# Editing a helical minibinder against a plant heme peroxidase family protein

The starting design is a minibinder of 66 residues, built from three helices with a loop between the first two, and it has no reliably placed position on its target. That target is a plant heme peroxidase family profile domain-containing protein, and the sequence shown may be only one domain of it. All structures and binding outcomes described here are computed, not measured.

Target sequence: MSVGGAGGDAGERYPPITIEAWARHGDAERIGAVGEALAVEAEQVRERLRFLNDDLAFVLRVLALTPGRRFVEQLLALSPQARHTRASDPRLLASLIAEAQSLDDALYVLRHAESDEHHLLRACLFHELLLRGADPGRLLHRATRRPDLLPFTWSPLAWLPARLSEMETELGAWLPSRGYRNSASGSVPAMMSPAPVDVAARRAAARHRVREATPAHLIELIGGPPADGRWGDHEVRVFETDEPVVPGDLPGVVTTLPMDCLRGLGGQDRFEGEMCTLDTVWLTLFMTASAGGFGTSGVHGAFGRLSAWRSLAGLCGADPTASAAEVEKLARACTWYRFEADAEWFHNDLADYGIVALSPDGRRVAVLAATTTD

Starting design: MKELKKLVLKAIIEIVEEKGAAPLGKPADKILEVILSDDDSEENEEKILEFIEFLKEKGFEKYLKN

Each trial edits the running best and is compared with it. Target residues are always marked as such, and all others belong to the binder.

## Trial 1: E18D/L32D

E18D/L32D lowers predicted affinity. The first edit shortens an acidic side chain in helix 1, and the second puts a charge in place of a leucine in helix 2. Neither design docks convincingly, so contacts cannot explain the loss.

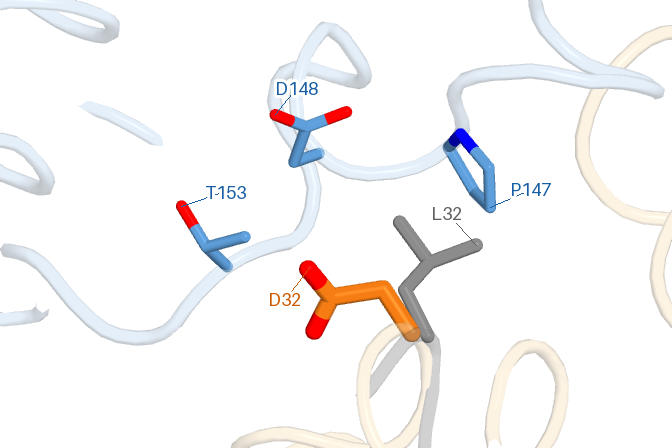
L32D near target P147, D148 and T153, with the old binder laid onto the new pose; the old side chain is gray, the new one orange and the target's residues blue. Here and below, any dashes link polar atoms that lie close in one sampled model; the text counts only contacts that most of the models share.

## Trial 2: E17K/E18R/K19Y

E17K/E18R/K19Y comes out behind the start in the prediction. Two neighbouring acids in helix 1 become basic, and the lysine after them becomes aromatic. The binder still finds no definite site, leaving no contacts to interpret.

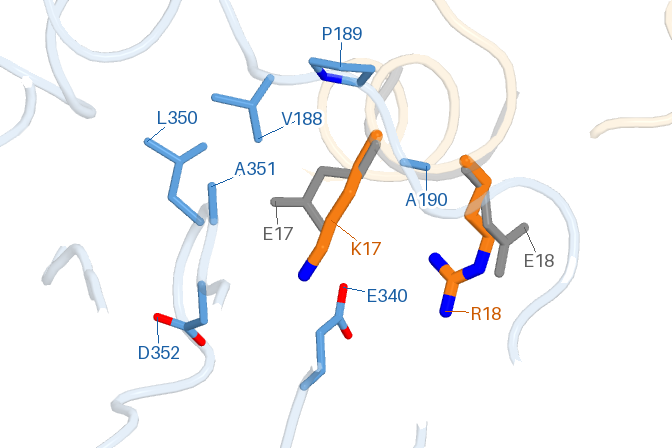
E17K and E18R near target V188, P189, E340 and D352, with the old binder laid onto the new pose.

## Trial 3: E17A/E33T

With E17A/E33T, predicted binding is reduced. Helices 1 and 2 each trade a glutamate for a small neutral residue, and the placement stays uncertain. Simply removing these negative charges appears not to be enough, and the start remains the running best.

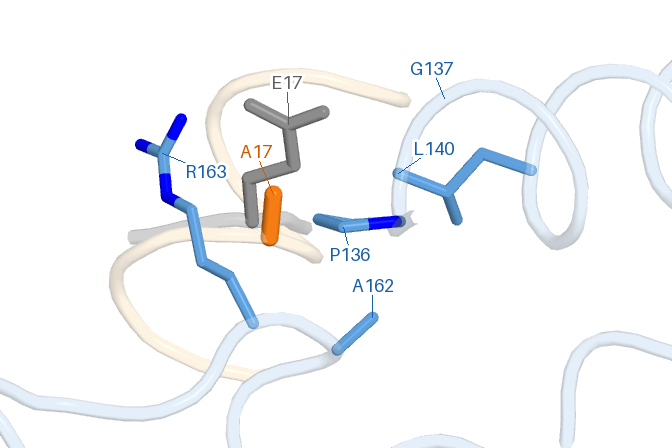
E17A with target P136, G137, L140, A162 and R163.

## Trial 4: E17M/K26Q/L36H

Predicted affinity is higher with E17M/K26Q/L36H, which becomes the running best. The binder now takes up a defined position. In helix 1, M17 rests against target P136 and L140. In helix 2, H36 lies against target T144 and R145 and forms a hydrogen bond to that threonine's backbone, while Q26 only grazes target T153.

A flexible, nonpolar methionine plausibly suits a proline and leucine surface better than glutamate does, and it reaches farther than alanine. Histidine offers a side-chain hydrogen bond that leucine cannot make. The edits arrive together, however, so none can take the credit alone.

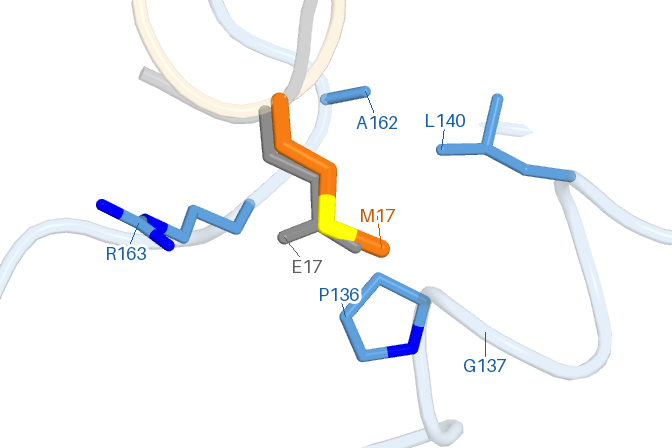
E17M with target P136, G137, L140, A162 and R163.

## Trial 5: A21P/E33K/H36F

A21P/E33K/H36F is expected to hurt binding and is dropped. In the running best, loop residue A21 nestles against target F152 and A158 and shares a backbone hydrogen bond with the latter, while E33 leans on target P147. The variant loses its defined position. Proline restricts the backbone and lacks an amide hydrogen, and phenylalanine cannot reproduce the bond from H36 to target T144, so either could contribute, as could the charge reversal.

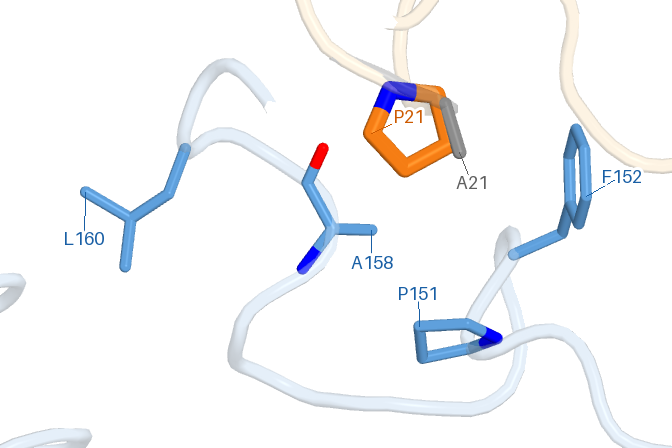
A21P with target P151, F152, A158 and L160.

## Trial 6: V16A/K19N

V16A/K19N leaves predicted binding essentially unchanged, and the running best stands. In helix 1, A16 gives up the valine's contact with target L140 but retains the backbone hydrogen bond to target A162. K19 merely brushes target W159 and P161, and N19 brushes only the tryptophan. Elsewhere, M17 gains contact with target R163 and A21 loses its packing against target A158. Position 16 seems to tolerate a smaller side chain while its backbone bond survives.

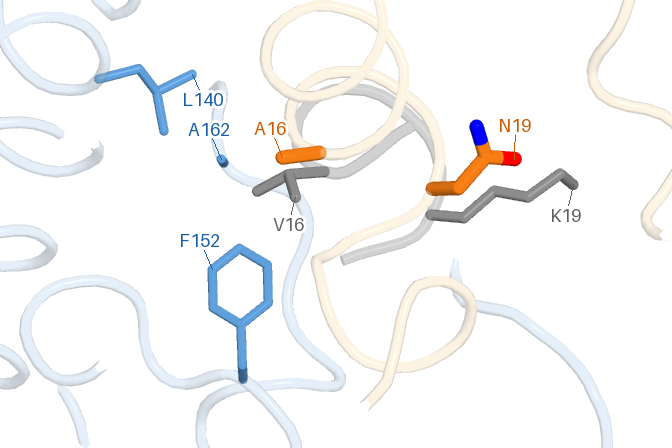
V16A and K19N with target L140, F152 and A162.

## Trial 7: E33R

E33R comes out about level in the prediction and is not kept. Arginine lies against target P147 just as glutamate does, and M17 again picks up target R163. Because this edit reverses the charge in isolation, it suggests that the sign of the charge matters little here.

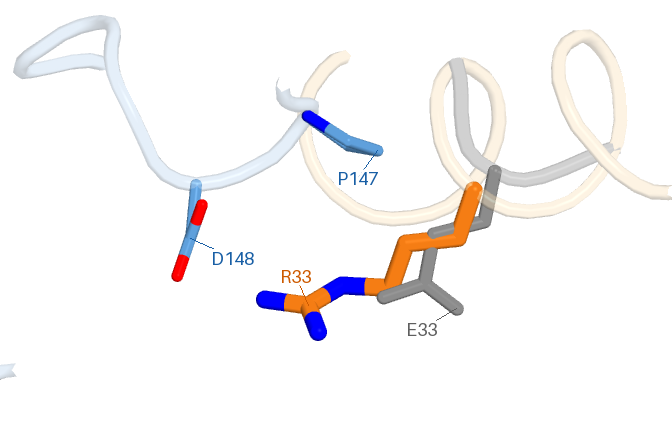
E33R with target P147 and D148.

## Trial 8: V16W/A21H

Predicted affinity is far lower with V16W/A21H. Beforehand, V16 meets target L140 and A21 meets target F152 and A158, each with its backbone hydrogen-bonded to the target's. Afterwards the binder cannot be placed reliably. Such closely paired backbones probably leave little room for large rings, although the two edits cannot be judged separately.

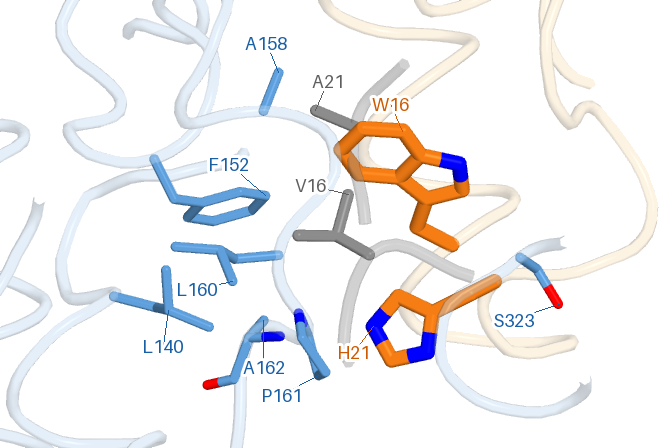
V16W and A21H with target L140, F152, A158 and A162.

## Trial 9: L9E/L24K

L9E/L24K falls far behind in the prediction. L9, in helix 1, sits against target T144, whereas L24, in the loop, has no lasting contact with the target at this stage. With both leucines replaced by charged residues, the docking becomes uncertain. The cause may be lost nonpolar contact with the threonine, disturbed packing within the binder, or both.

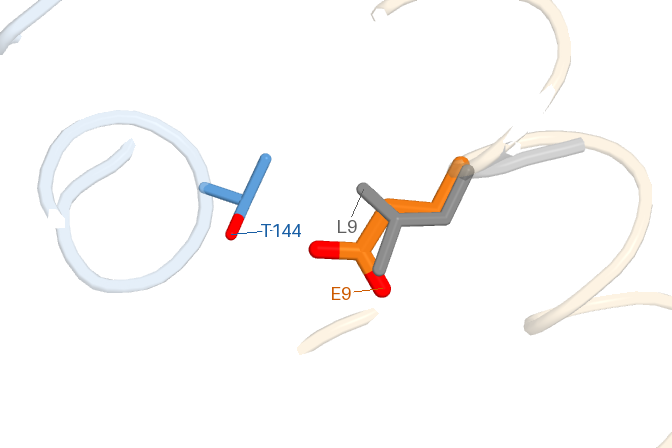
L9E beside target T144, with the variant laid onto the earlier design's pose.

## Trial 10: E18D/E57A

E18D/E57A improves predicted binding, and both edits are carried forward. E18 only skims target P161 and R163, but D18 forms a salt bridge with that arginine. In addition, I13 gains contact with target H141 and M17 with target R163. Position 57, in helix 3, makes no regular target contact in either form.

The shorter acid may hold its charge in a better place, though E57A could contribute indirectly. E18D also appears in the unfavorable first trial, where it is paired with L32D in a binder that has no settled position.

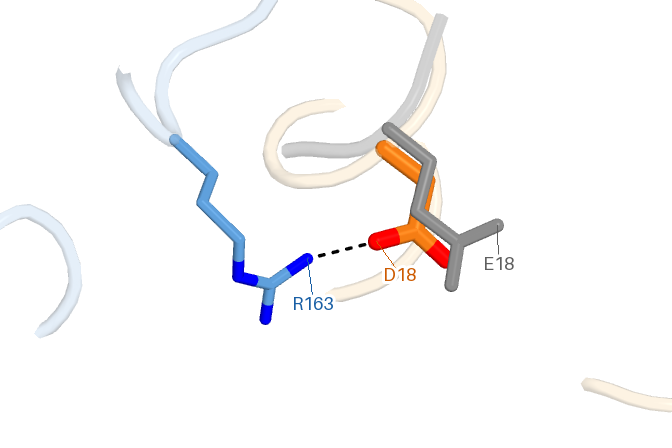
E18D with target R163.

## Trial 11: A21G/D29Y

A21G/D29Y greatly reduces predicted binding. G21 keeps the backbone bond to target A158 but loses the alanine's packing against target F152 and A158. In helix 2, D29 touches and hydrogen-bonds to target T153, whereas Y29 lies against target P147 and W154. These new aromatic contacts do not rescue the variant. The missing methyl group, a looser loop and the tyrosine's bulk are all possible causes.

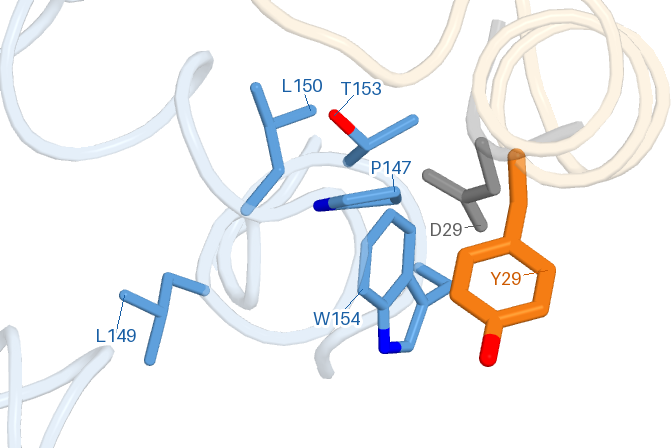
D29Y with target P147, L149, L150, T153 and W154.

## Trial 12: M17L/L32A

M17L/L32A is expected to hurt binding severely. M17 spans target P136, L140 and R163 and shares a backbone hydrogen bond with the arginine, while L32 covers target T144 and L150. The variant has no dependable placement. Branched leucine may fit less well than methionine, and alanine removes most of the nonpolar surface at position 32, so both helices may lose their footing at once.

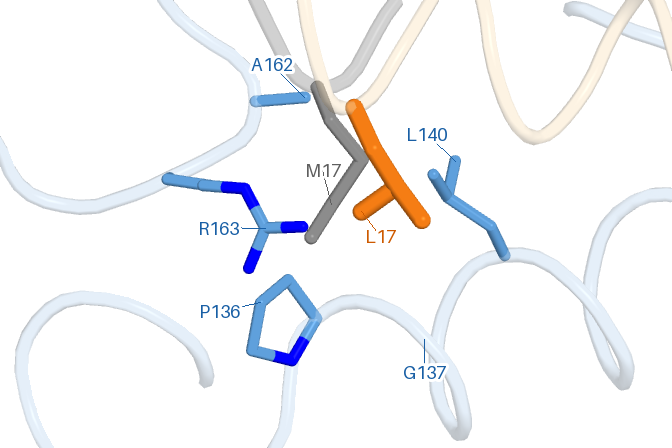
M17L with target P136, G137, L140, A162 and R163.

## Trial 13: D29V

D29V comes out ahead in the prediction and joins the running best. The aspartate's hydrogen bond to target T153 disappears, and valine makes only glancing contact with target P147. Elsewhere, M17 gains a backbone hydrogen bond with target A162, and V16 loses a contact with target F152.

The gain belongs to this single edit, yet the local contacts do not readily explain it. One inference is that stripping water from a carboxylate in these largely nonpolar surroundings costs more than its hydrogen bond returns.

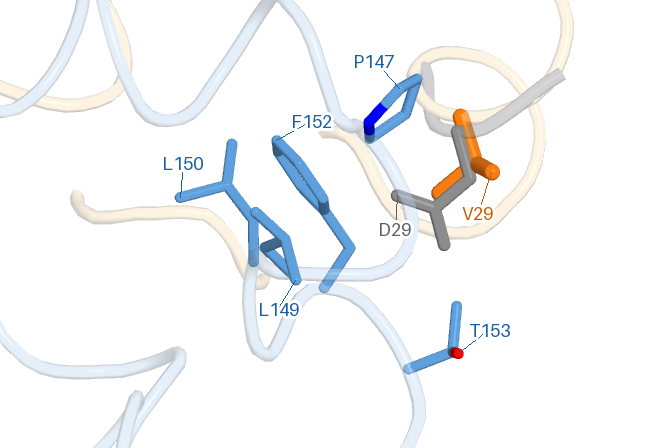
D29V with target P147, L149, L150, F152 and T153.

## Trial 14: A22Y/Q26L/E33V

With A22Y/Q26L/E33V, predicted affinity is much lower. The contacts hardly change and do not account for the drop. Loop residue Y22 keeps the alanine's packing and backbone bond with target A158, L26 still grazes target T153, and V33 still meets target P147. The added hydrophobic surface finds no new partners on the target.

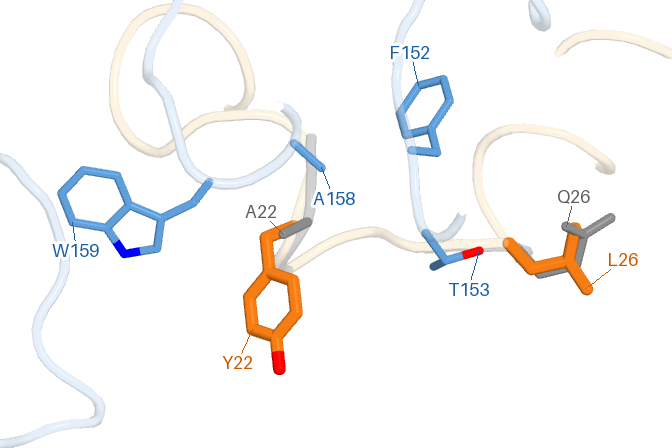
A22Y and Q26L with target F152, T153, A158 and W159.

## Trial 15: A22Q/I35V

A22Q/I35V is expected to help binding, and the pair is kept. Q22 preserves the packing and backbone bond with target A158 and also reaches target W159, although M17 loses its backbone bond to target A162. Position 35, in helix 2, has no persistent target contact before or after. Glutamine lying against the tryptophan is a plausible source of the gain, but an indirect effect of I35V cannot be excluded.

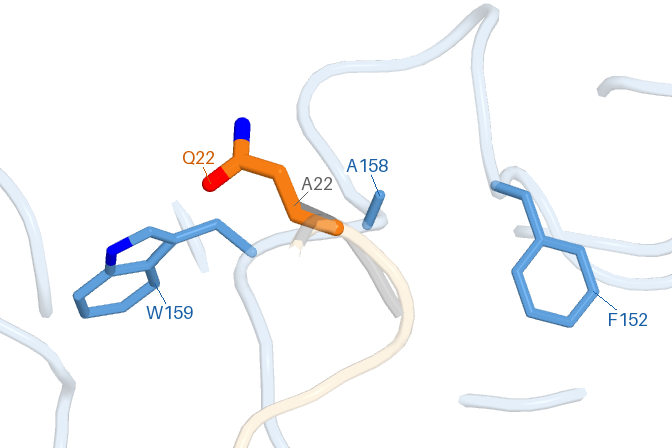
A22Q with target F152, A158 and W159.

## Trial 16: I12V/K47R

Predicted binding is reduced by I12V/K47R, so neither edit is adopted. I12, in helix 1, lightly touches target T144, and the shorter valine loses that contact. Position 47, in helix 3, does not engage the target consistently as either residue. So small an interface change explains little, and packing within the binder may be involved.

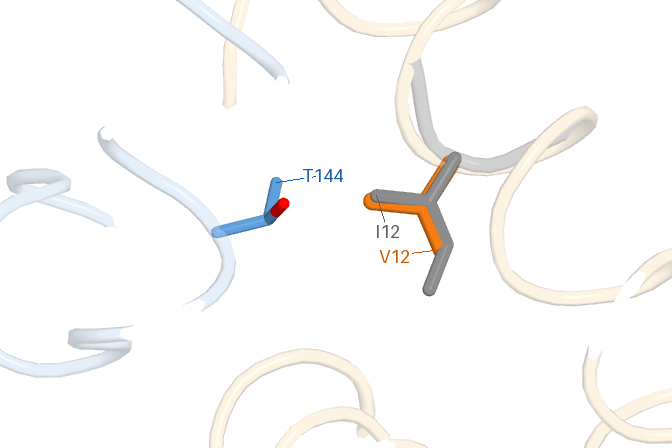
I12V with target T144.

## The final design

The overall best is the design from trial 15, which carries E17M/E18D/A22Q/K26Q/D29V/I35V/L36H/E57A. Its predicted affinity is far higher than that of the start, and its interface is modelled with confidence.

Final design: MKELKKLVLKAIIEIVMDKGAQPLGQPAVKILEVVHSDDDSEENEEKILEFIEFLKAKGFEKYLKN

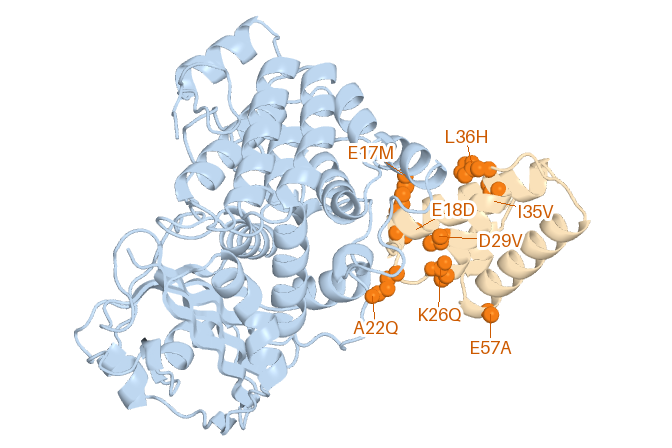
The whole final complex, with the target pale blue, the binder pale orange and the side chains that differ from the start as orange spheres.

## What this target wants from a binder

The predictions favor a mostly nonpolar face formed by two helices and the loop between them. On helix 1, L9 meets target T144, I13 covers target L140 and H141, and V16 adjoins target L140. A long, flexible methionine at 17 spans target P136, L140 and R163, and an aspartate at 18 pairs with the same arginine. Backbone hydrogen bonds tie V16 to target A162, M17 to target R163, and both A21 and Q22 to target A158.

In the loop, the favored designs have a small alanine at 21 and a glutamine at 22 that reaches target W159. A21, L24, A28 and V29 gather around target F152, and the preference for valine over aspartate at 29 is the only gain traced to a single edit. Farther along helix 2, leucine at 32 covers target T144 and P147, and histidine at 36 hydrogen-bonds to the backbone of target T144. Position 33 accepts glutamate or arginine about equally.

The warnings are less certain because they come from combined edits. The predictions disfavor designs with large rings at 16 and 21, proline or glycine at 21, tyrosine at 22 or 29, charges in place of the leucines at 9, 24 and 32, or shortened side chains at 17 and 32. Overall they favor nonpolar side chains sized to their sites, with the backbone pairing left intact, over simply adding hydrophobic bulk.